Q: A glutamate on a helix is the only acidic residue at this site on a bacterial multidrug transporter. What surrounds it, and what can these sequences tell us?

The target, possibly one domain of the protein: MAKILITGTHGVEDPTKAGLTFIAAKGAKEAGHDVTISLLGDATILMKSAVRDSIVPVGLSPLKEIFQFSVDNKMPIFI

The starting 70-residue minibinder: DSIRYIIIKIVDDDDDGNDIIFVLIAVDDDGNRYRYTYRFRNAANAEDRIREFLRRLGEQFDGDIDISIH

A: The site spans that helix, a strand and nearby loops. All structures here are computed, and every effect on binding comes from calculation rather than experiment.

Q: What does p.Ala44Gln do in a binder loop?

A: The starting design has no reliable pose, so Ala44 has no assignable contacts. The substitution is expected to make no difference. The pose stays uncertain, and alanine is kept.

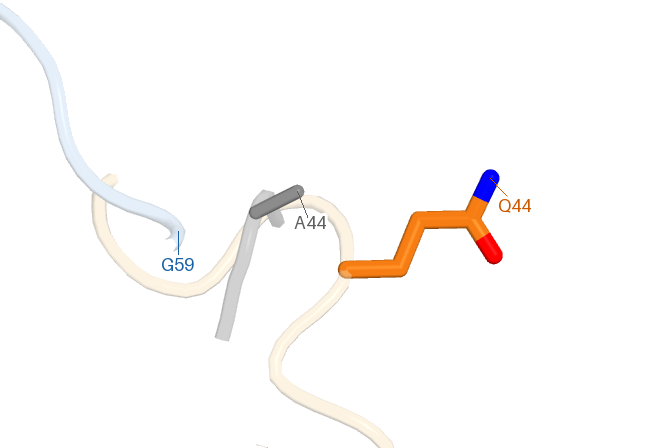
Binder p.Ala44Gln beside target Gly59, with the old side chain gray, the new one orange and target residues blue. Each close-up shows one of several predicted models, with close polar atoms joined by dashes; a bond that most other predictions lack is treated as absent in the text.

Q: And p.Asp66Val, in the binder's fourth strand?

A: Asp66 likewise has no contacts to assign. This variant is expected to be a far stronger binder and becomes the working design. Val66 only grazes target Leu5 and Thr7, but its neighbors now pair with that target strand through backbone hydrogen bonds. Valine suits a strand much better than aspartate, so it probably steadies the pairing edge.

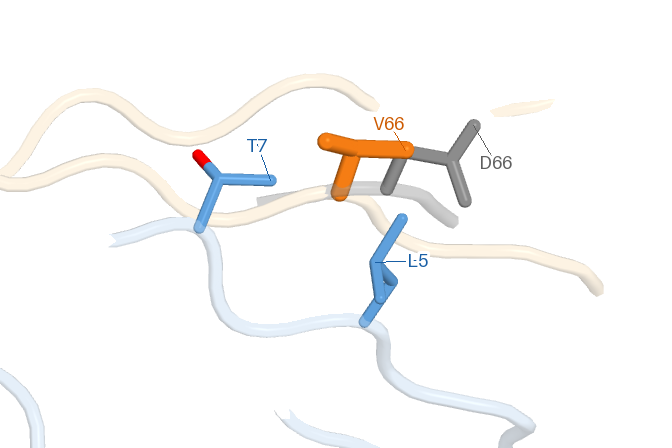
Binder p.Asp66Val with target Leu5 and Thr7.

Q: Leu54, on the binder's helix, rests against target Ile4 and Ala28, with a backbone hydrogen bond to His33. What about p.Leu54Glu?

A: It is predicted to be very harmful, so leucine stays. Glutamate meets target Ala24, Gly27 and Ala28, hydrogen bonding to the last one's backbone, but leaves Ile4. Burying a charge on this nonpolar patch likely costs more than that bond repays.

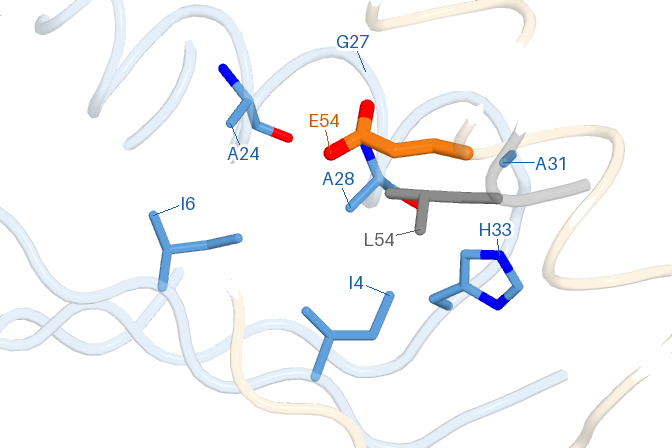
Binder p.Leu54Glu with target Ile4, Ala24, Gly27, Ala28 and neighbors.

Q: Binder Ile67 touches target Ile4 and Ile6 and pairs with the backbone of Leu5 and Thr7. How does p.Ile67Val fare?

A: The prediction is that it is harmless, though it is not adopted. Valine loses target Ile4 but keeps Ile6 and the backbone bonds, which seem to matter more than the extra carbon.

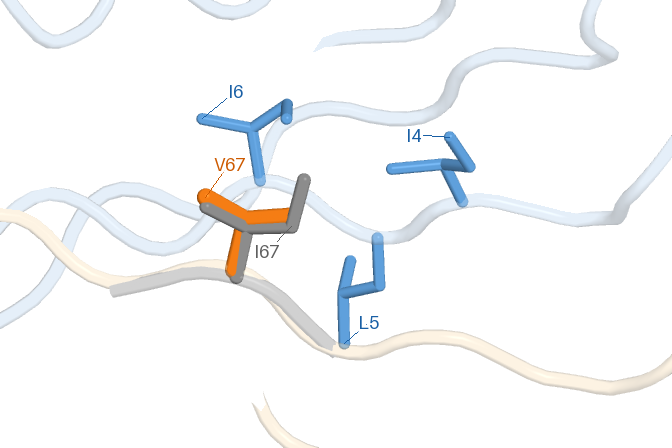
Binder p.Ile67Val with target Ile4, Leu5 and Ile6.

Q: Suppose p.Ile67Val comes with p.Leu54Phe, replacing the leucine that sits on target Ile4 and Ala28?

A: Together they are expected neither to help nor to hurt, and the working design stands. Phe54 keeps both contacts and adds target Ala24, while Val67 behaves as before. Binder Ile50 loses Ala24, so the packing may simply be redistributed.

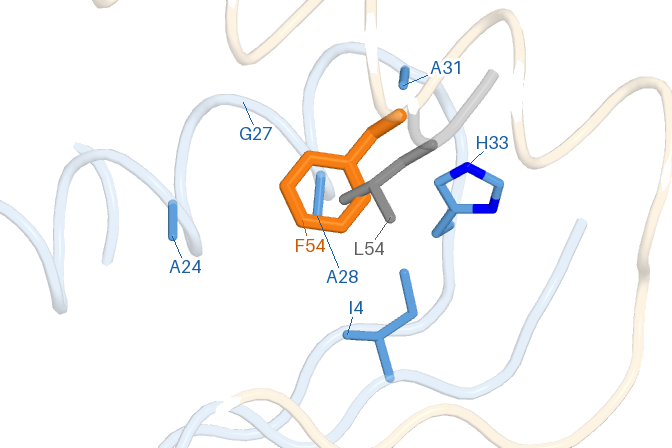
Binder p.Leu54Phe with target Ile4, Ala24, Ala28 and neighbors.

Q: What of p.Leu54Arg with p.Ile65Leu?

A: Besides that same leucine, this replaces binder Ile65, which contacts target Ala2 and Ile4 and pairs with Lys3 and Leu5. A much weaker binder is expected, and the pair is dropped. No dependable pose remains. A charge at 54 is a plausible cause, but leucine's lower preference for strands could contribute.

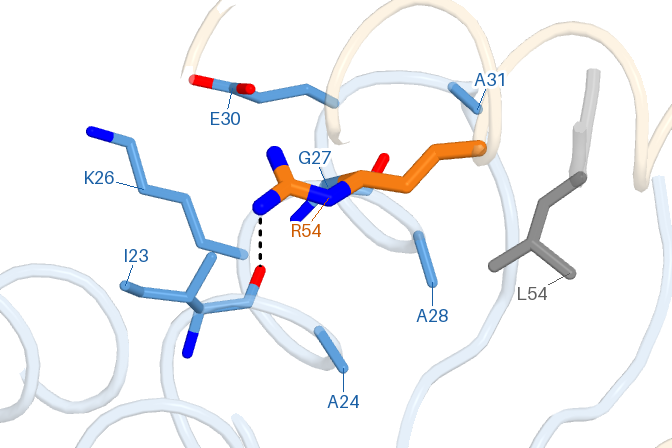
Binder p.Leu54Arg with target Ala24, Gly27, Ala28, Glu30 and neighbors.

Q: On the binder's helix, Glu47 touches target Ile23 and Lys26, forming a salt bridge with the lysine while lying near Glu30. Binder Ile50 touches target Ala24. What follows from p.Glu47Asp and p.Ile50Val?

A: The pair is expected to hurt and is set aside. Asp47 keeps the salt bridge and target Ile23 but stops packing against Lys26, while Val50 still reaches Ala24. Shorter side chains may fill the interface less well, though neither can be blamed alone.

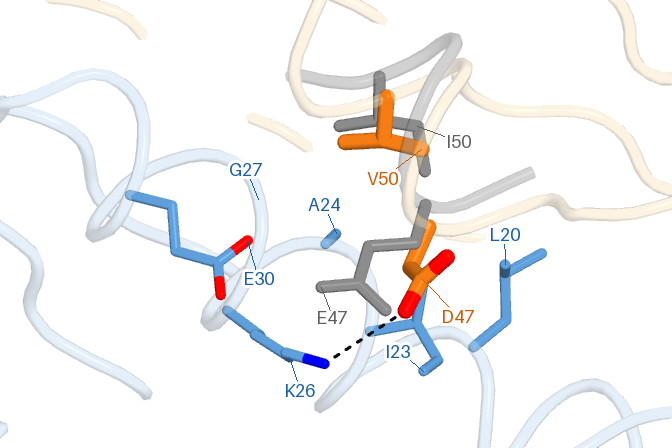
Binder p.Glu47Asp and p.Ile50Val with target Ile23, Ala24, Lys26, Glu30 and neighbors.

Q: How about p.Arg51Asn, p.Leu54Lys, p.Arg55Ile and p.Gly58Gln, all along that helix?

A: Binder Arg51 lies against target Gly27, Glu30 and Ala31, with a salt bridge to the glutamate. Leu54 occupies its nonpolar patch, while Arg55 and Gly58 skim target His33, the arginine also Ala31. The set is predicted to be severely harmful and is discarded. The pose becomes unreliable, perhaps because a salt bridge disappears as a charge arrives at 54.

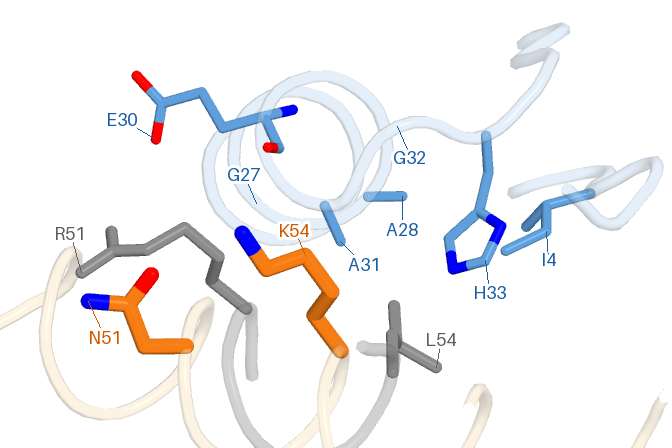
Binder p.Leu54Lys and p.Arg51Asn, overlaid on the earlier pose, with target Ile4, Ala28, Glu30 and neighbors.

Q: Binder Asp64 only brushes target Lys3. What if p.Asp64Arg accompanies p.Ile67Val, which trims the side chain on target Ile4 and Ile6?

A: No real change in binding is expected, and neither is kept. Arg64 also just brushes the lysine, and Val67 retains its strand pairing. Charge at 64 appears to matter little.

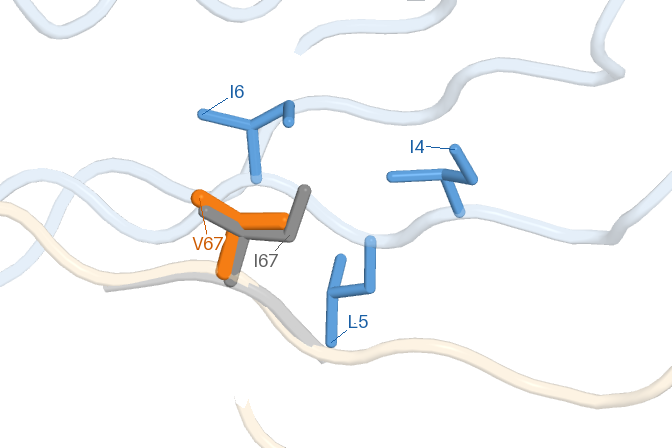
Binder p.Ile67Val with target Ile4, Leu5 and Ile6.

Q: What happens with p.Asp12Thr, p.Ile65Trp, p.Ser68Gln and p.Ile69Asp?

A: Binder Asp12, in the first strand, grazes target Thr16 and Leu20, and Ser68 grazes Thr7. Binder Ile65 covers target Ala2 and Ile4, while Ile69 nestles against Lys17, Leu20 and Thr21. These substitutions are expected to hurt badly and are not retained.

The pose shifts. Asp69 turns to target Thr7 through His10, making hydrogen bonds there, and Trp65 loses Ala2. Thr12 meets target Lys17, Gln68 stays marginal, and binder Glu47 loses its salt bridge. Giving up nonpolar packing at 69 may be costly, but no substitution is isolated.

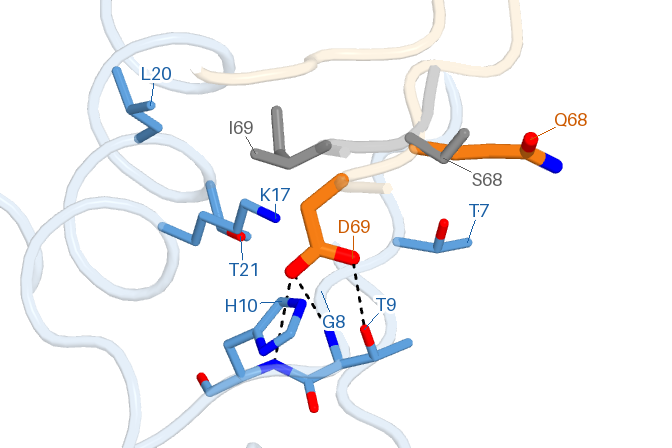
Binder p.Ile69Asp and p.Ser68Gln with target Thr7, Thr9, His10, Lys17, Leu20 and neighbors.

Q: Back at the leucine on target Ile4 and Ala28, what does p.Leu54Tyr give?

A: It is expected to be a far weaker binder, so leucine remains. Tyrosine touches target Ile4, Ala24, Gly27 and Ala28 and hydrogen bonds to the Ala24 backbone. Since phenylalanine is tolerated, the hydroxyl is the likely problem, being too polar or too long for this space.

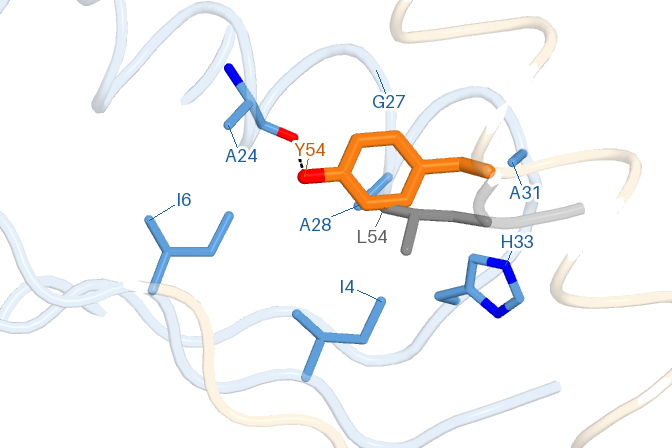
Binder p.Leu54Tyr with target Ile4, Ala24, Gly27, Ala28 and neighbors.

Q: And p.Leu54Phe at that spot, with p.Asp1Ser at the binder's tip, which has no lasting target contact?

A: This pair is predicted to be helpful, and it forms the new working design. Phe54 spans target Ile4, Ala24, Gly27 and Ala28 without burying a polar group. Binder Asp12 and Ile20 gain target Lys17 and Leu20 respectively, while Ser1 stays clear. The ring is a tempting explanation, but it brings no predicted gain alongside p.Ile67Val, so the credit belongs to the pair.

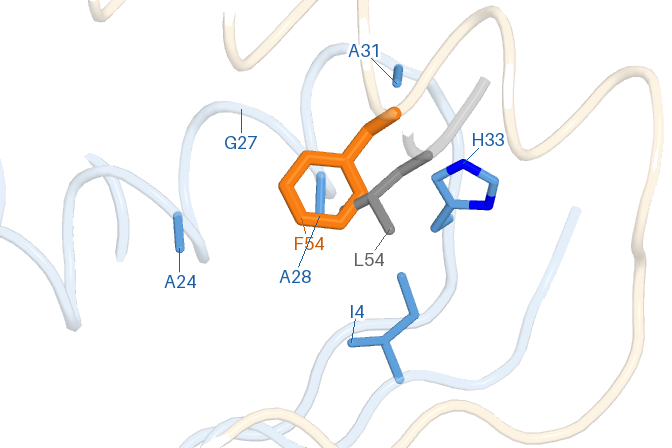
Binder p.Leu54Phe with target Ile4, Ala24, Gly27, Ala28 and neighbors.

Q: In the pairing strand, Ile65 contacts target Ala2 and Ile4, and Val66 grazes Leu5. What about p.Ile65Val with p.Val66Ile?

A: The swap is predicted to be harmless, but is not carried forward. Val65 loses target Ala2 while keeping Ile4 and its backbone bonds, and Ile66 still grazes Leu5. Both remain beta-branched, which probably preserves the strand.

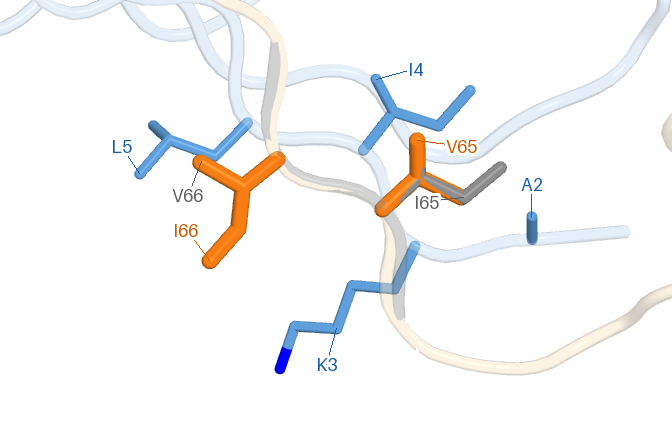
Binder p.Ile65Val and p.Val66Ile with target Ala2, Lys3, Ile4 and Leu5.

Q: How do p.Ala46Phe, p.Glu47Gln, p.Asp62Glu and p.Gly63Ala fare together?

A: On the binder's helix, Ala46 skims target Leu60, and Glu47 now touches Ile23 and hydrogen bonds to Ser61. In a binder loop, Asp62 brushes target Met1 and Ala2, and Gly63 pairs with the Lys3 backbone. The expected effect is neutral, leaving the working design unchanged.

Phe46 gains target Leu20, Ile23 and Leu60, and Gln47 trades Ser61 for Lys26 and the Ile23 backbone. Glu62 loses contact, and Ala63 loses its backbone bond. Gains and losses may cancel.

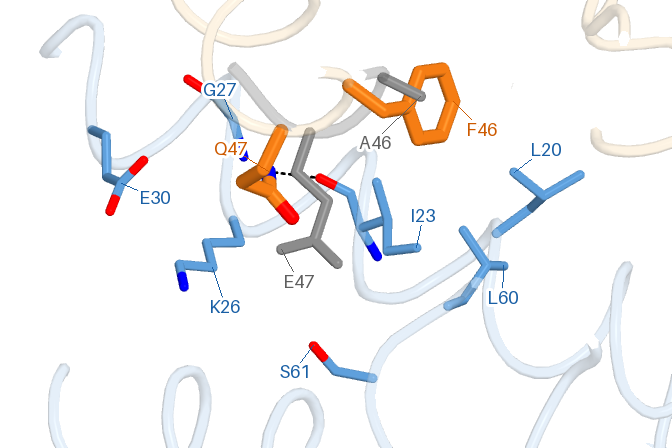
Binder p.Glu47Gln and p.Ala46Phe with target Leu20, Ile23, Lys26, Leu60, Ser61 and neighbors.

Q: The binder's terminal His70 has a backbone hydrogen bond to target Lys17. Does p.His70Gln matter?

A: It is expected to leave binding much as it is, so histidine stays. Glutamine keeps that bond and adds one to target His10, which may be worth little at a mobile chain end.

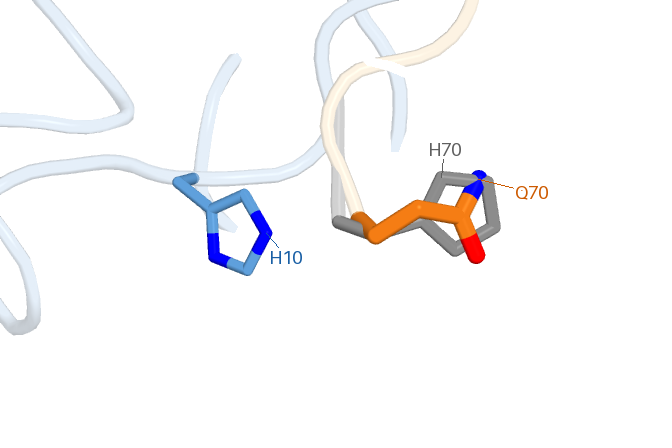
Binder p.His70Gln with target His10.

Q: What about p.Gln60Arg, at a binder helix position with no persistent target contact?

A: This is predicted to be harmless and is not taken up. Arginine makes no steady contact either, which probably explains it.

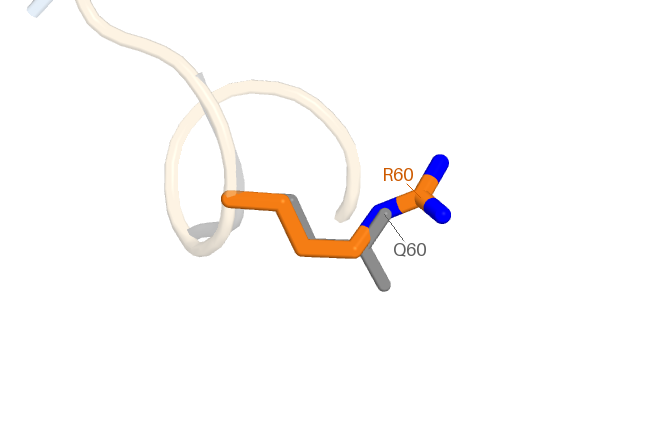
Binder p.Gln60Arg, with no target residue near enough to draw.

Q: And p.Asn42Leu, p.Ala46Leu, p.Ile65Val and p.Ile67Val?

A: Binder Asn42, in a loop, has no stable contact, and Ala46 skims target Leu60. The two isoleucines pair with the target strand, covering Ala2, Ile4 and Ile6 between them. The combination is expected to help and becomes the working design.

Leu42 settles against target Thr16 and Leu60, and Leu46 lightly touches Leu20 and Leu60. The valines keep their pairing with slightly less packing, and binder Ile69 gains a backbone bond to target Thr7. Both valines appear in neutral variants, so the new nonpolar contact near target Leu60 is a plausible but unisolated cause.

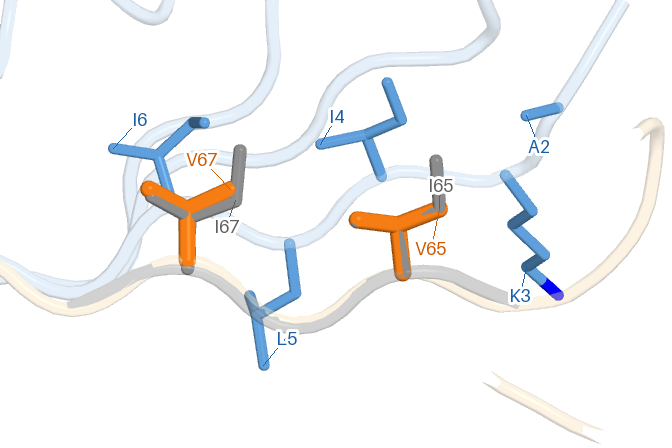
Binder p.Ile67Val and p.Ile65Val with target Ala2 through Ile6.

Q: Which design comes out best overall?

A: That one, which is expected to be a far stronger binder than the start and has a confidently modelled interface. It carries p.Asp1Ser, p.Asn42Leu, p.Ala46Leu, p.Leu54Phe, p.Ile65Val, p.Asp66Val and p.Ile67Val.

Its sequence: SSIRYIIIKIVDDDDDGNDIIFVLIAVDDDGNRYRYTYRFRLAANLEDRIREFFRRLGEQFDGDVVVSIH

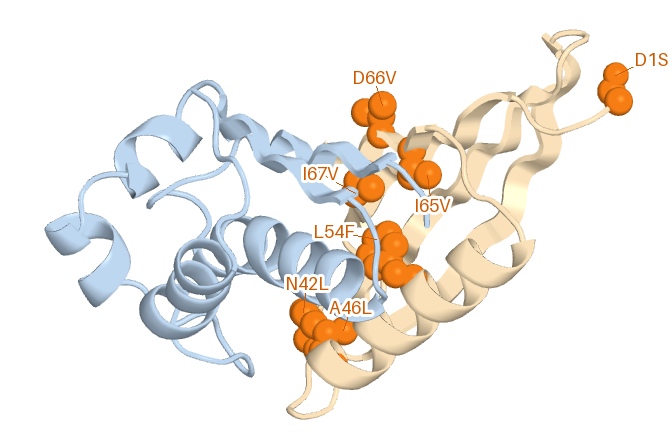
The final complex, with the target pale blue, the binder pale orange and side chains that differ from the start as orange spheres.

Q: What does this target want from a binder?

A: The predictions favor backbone pairing with target Lys3, Leu5 and Thr7, running from binder Gly63 to Ile69, with valine or isoleucine at 65, 66 and 67. They favor leucine or phenylalanine at 54, over target Ile4 and Ala28. Further nonpolar contacts come from binder Ile69 near target Thr21, Ile20 on Leu20, and Leu42 on Thr16 and Leu60. Around these, binder Asp12, Glu47 and Arg51 form modelled salt bridges to target Lys17, Lys26 and Glu30 respectively, though none is tested alone.

The predictions argue against aspartate at 66 and a charge or tyrosine at 54. Less certainly, they disfavor aspartate at 69 and shortening 47 and 50 together.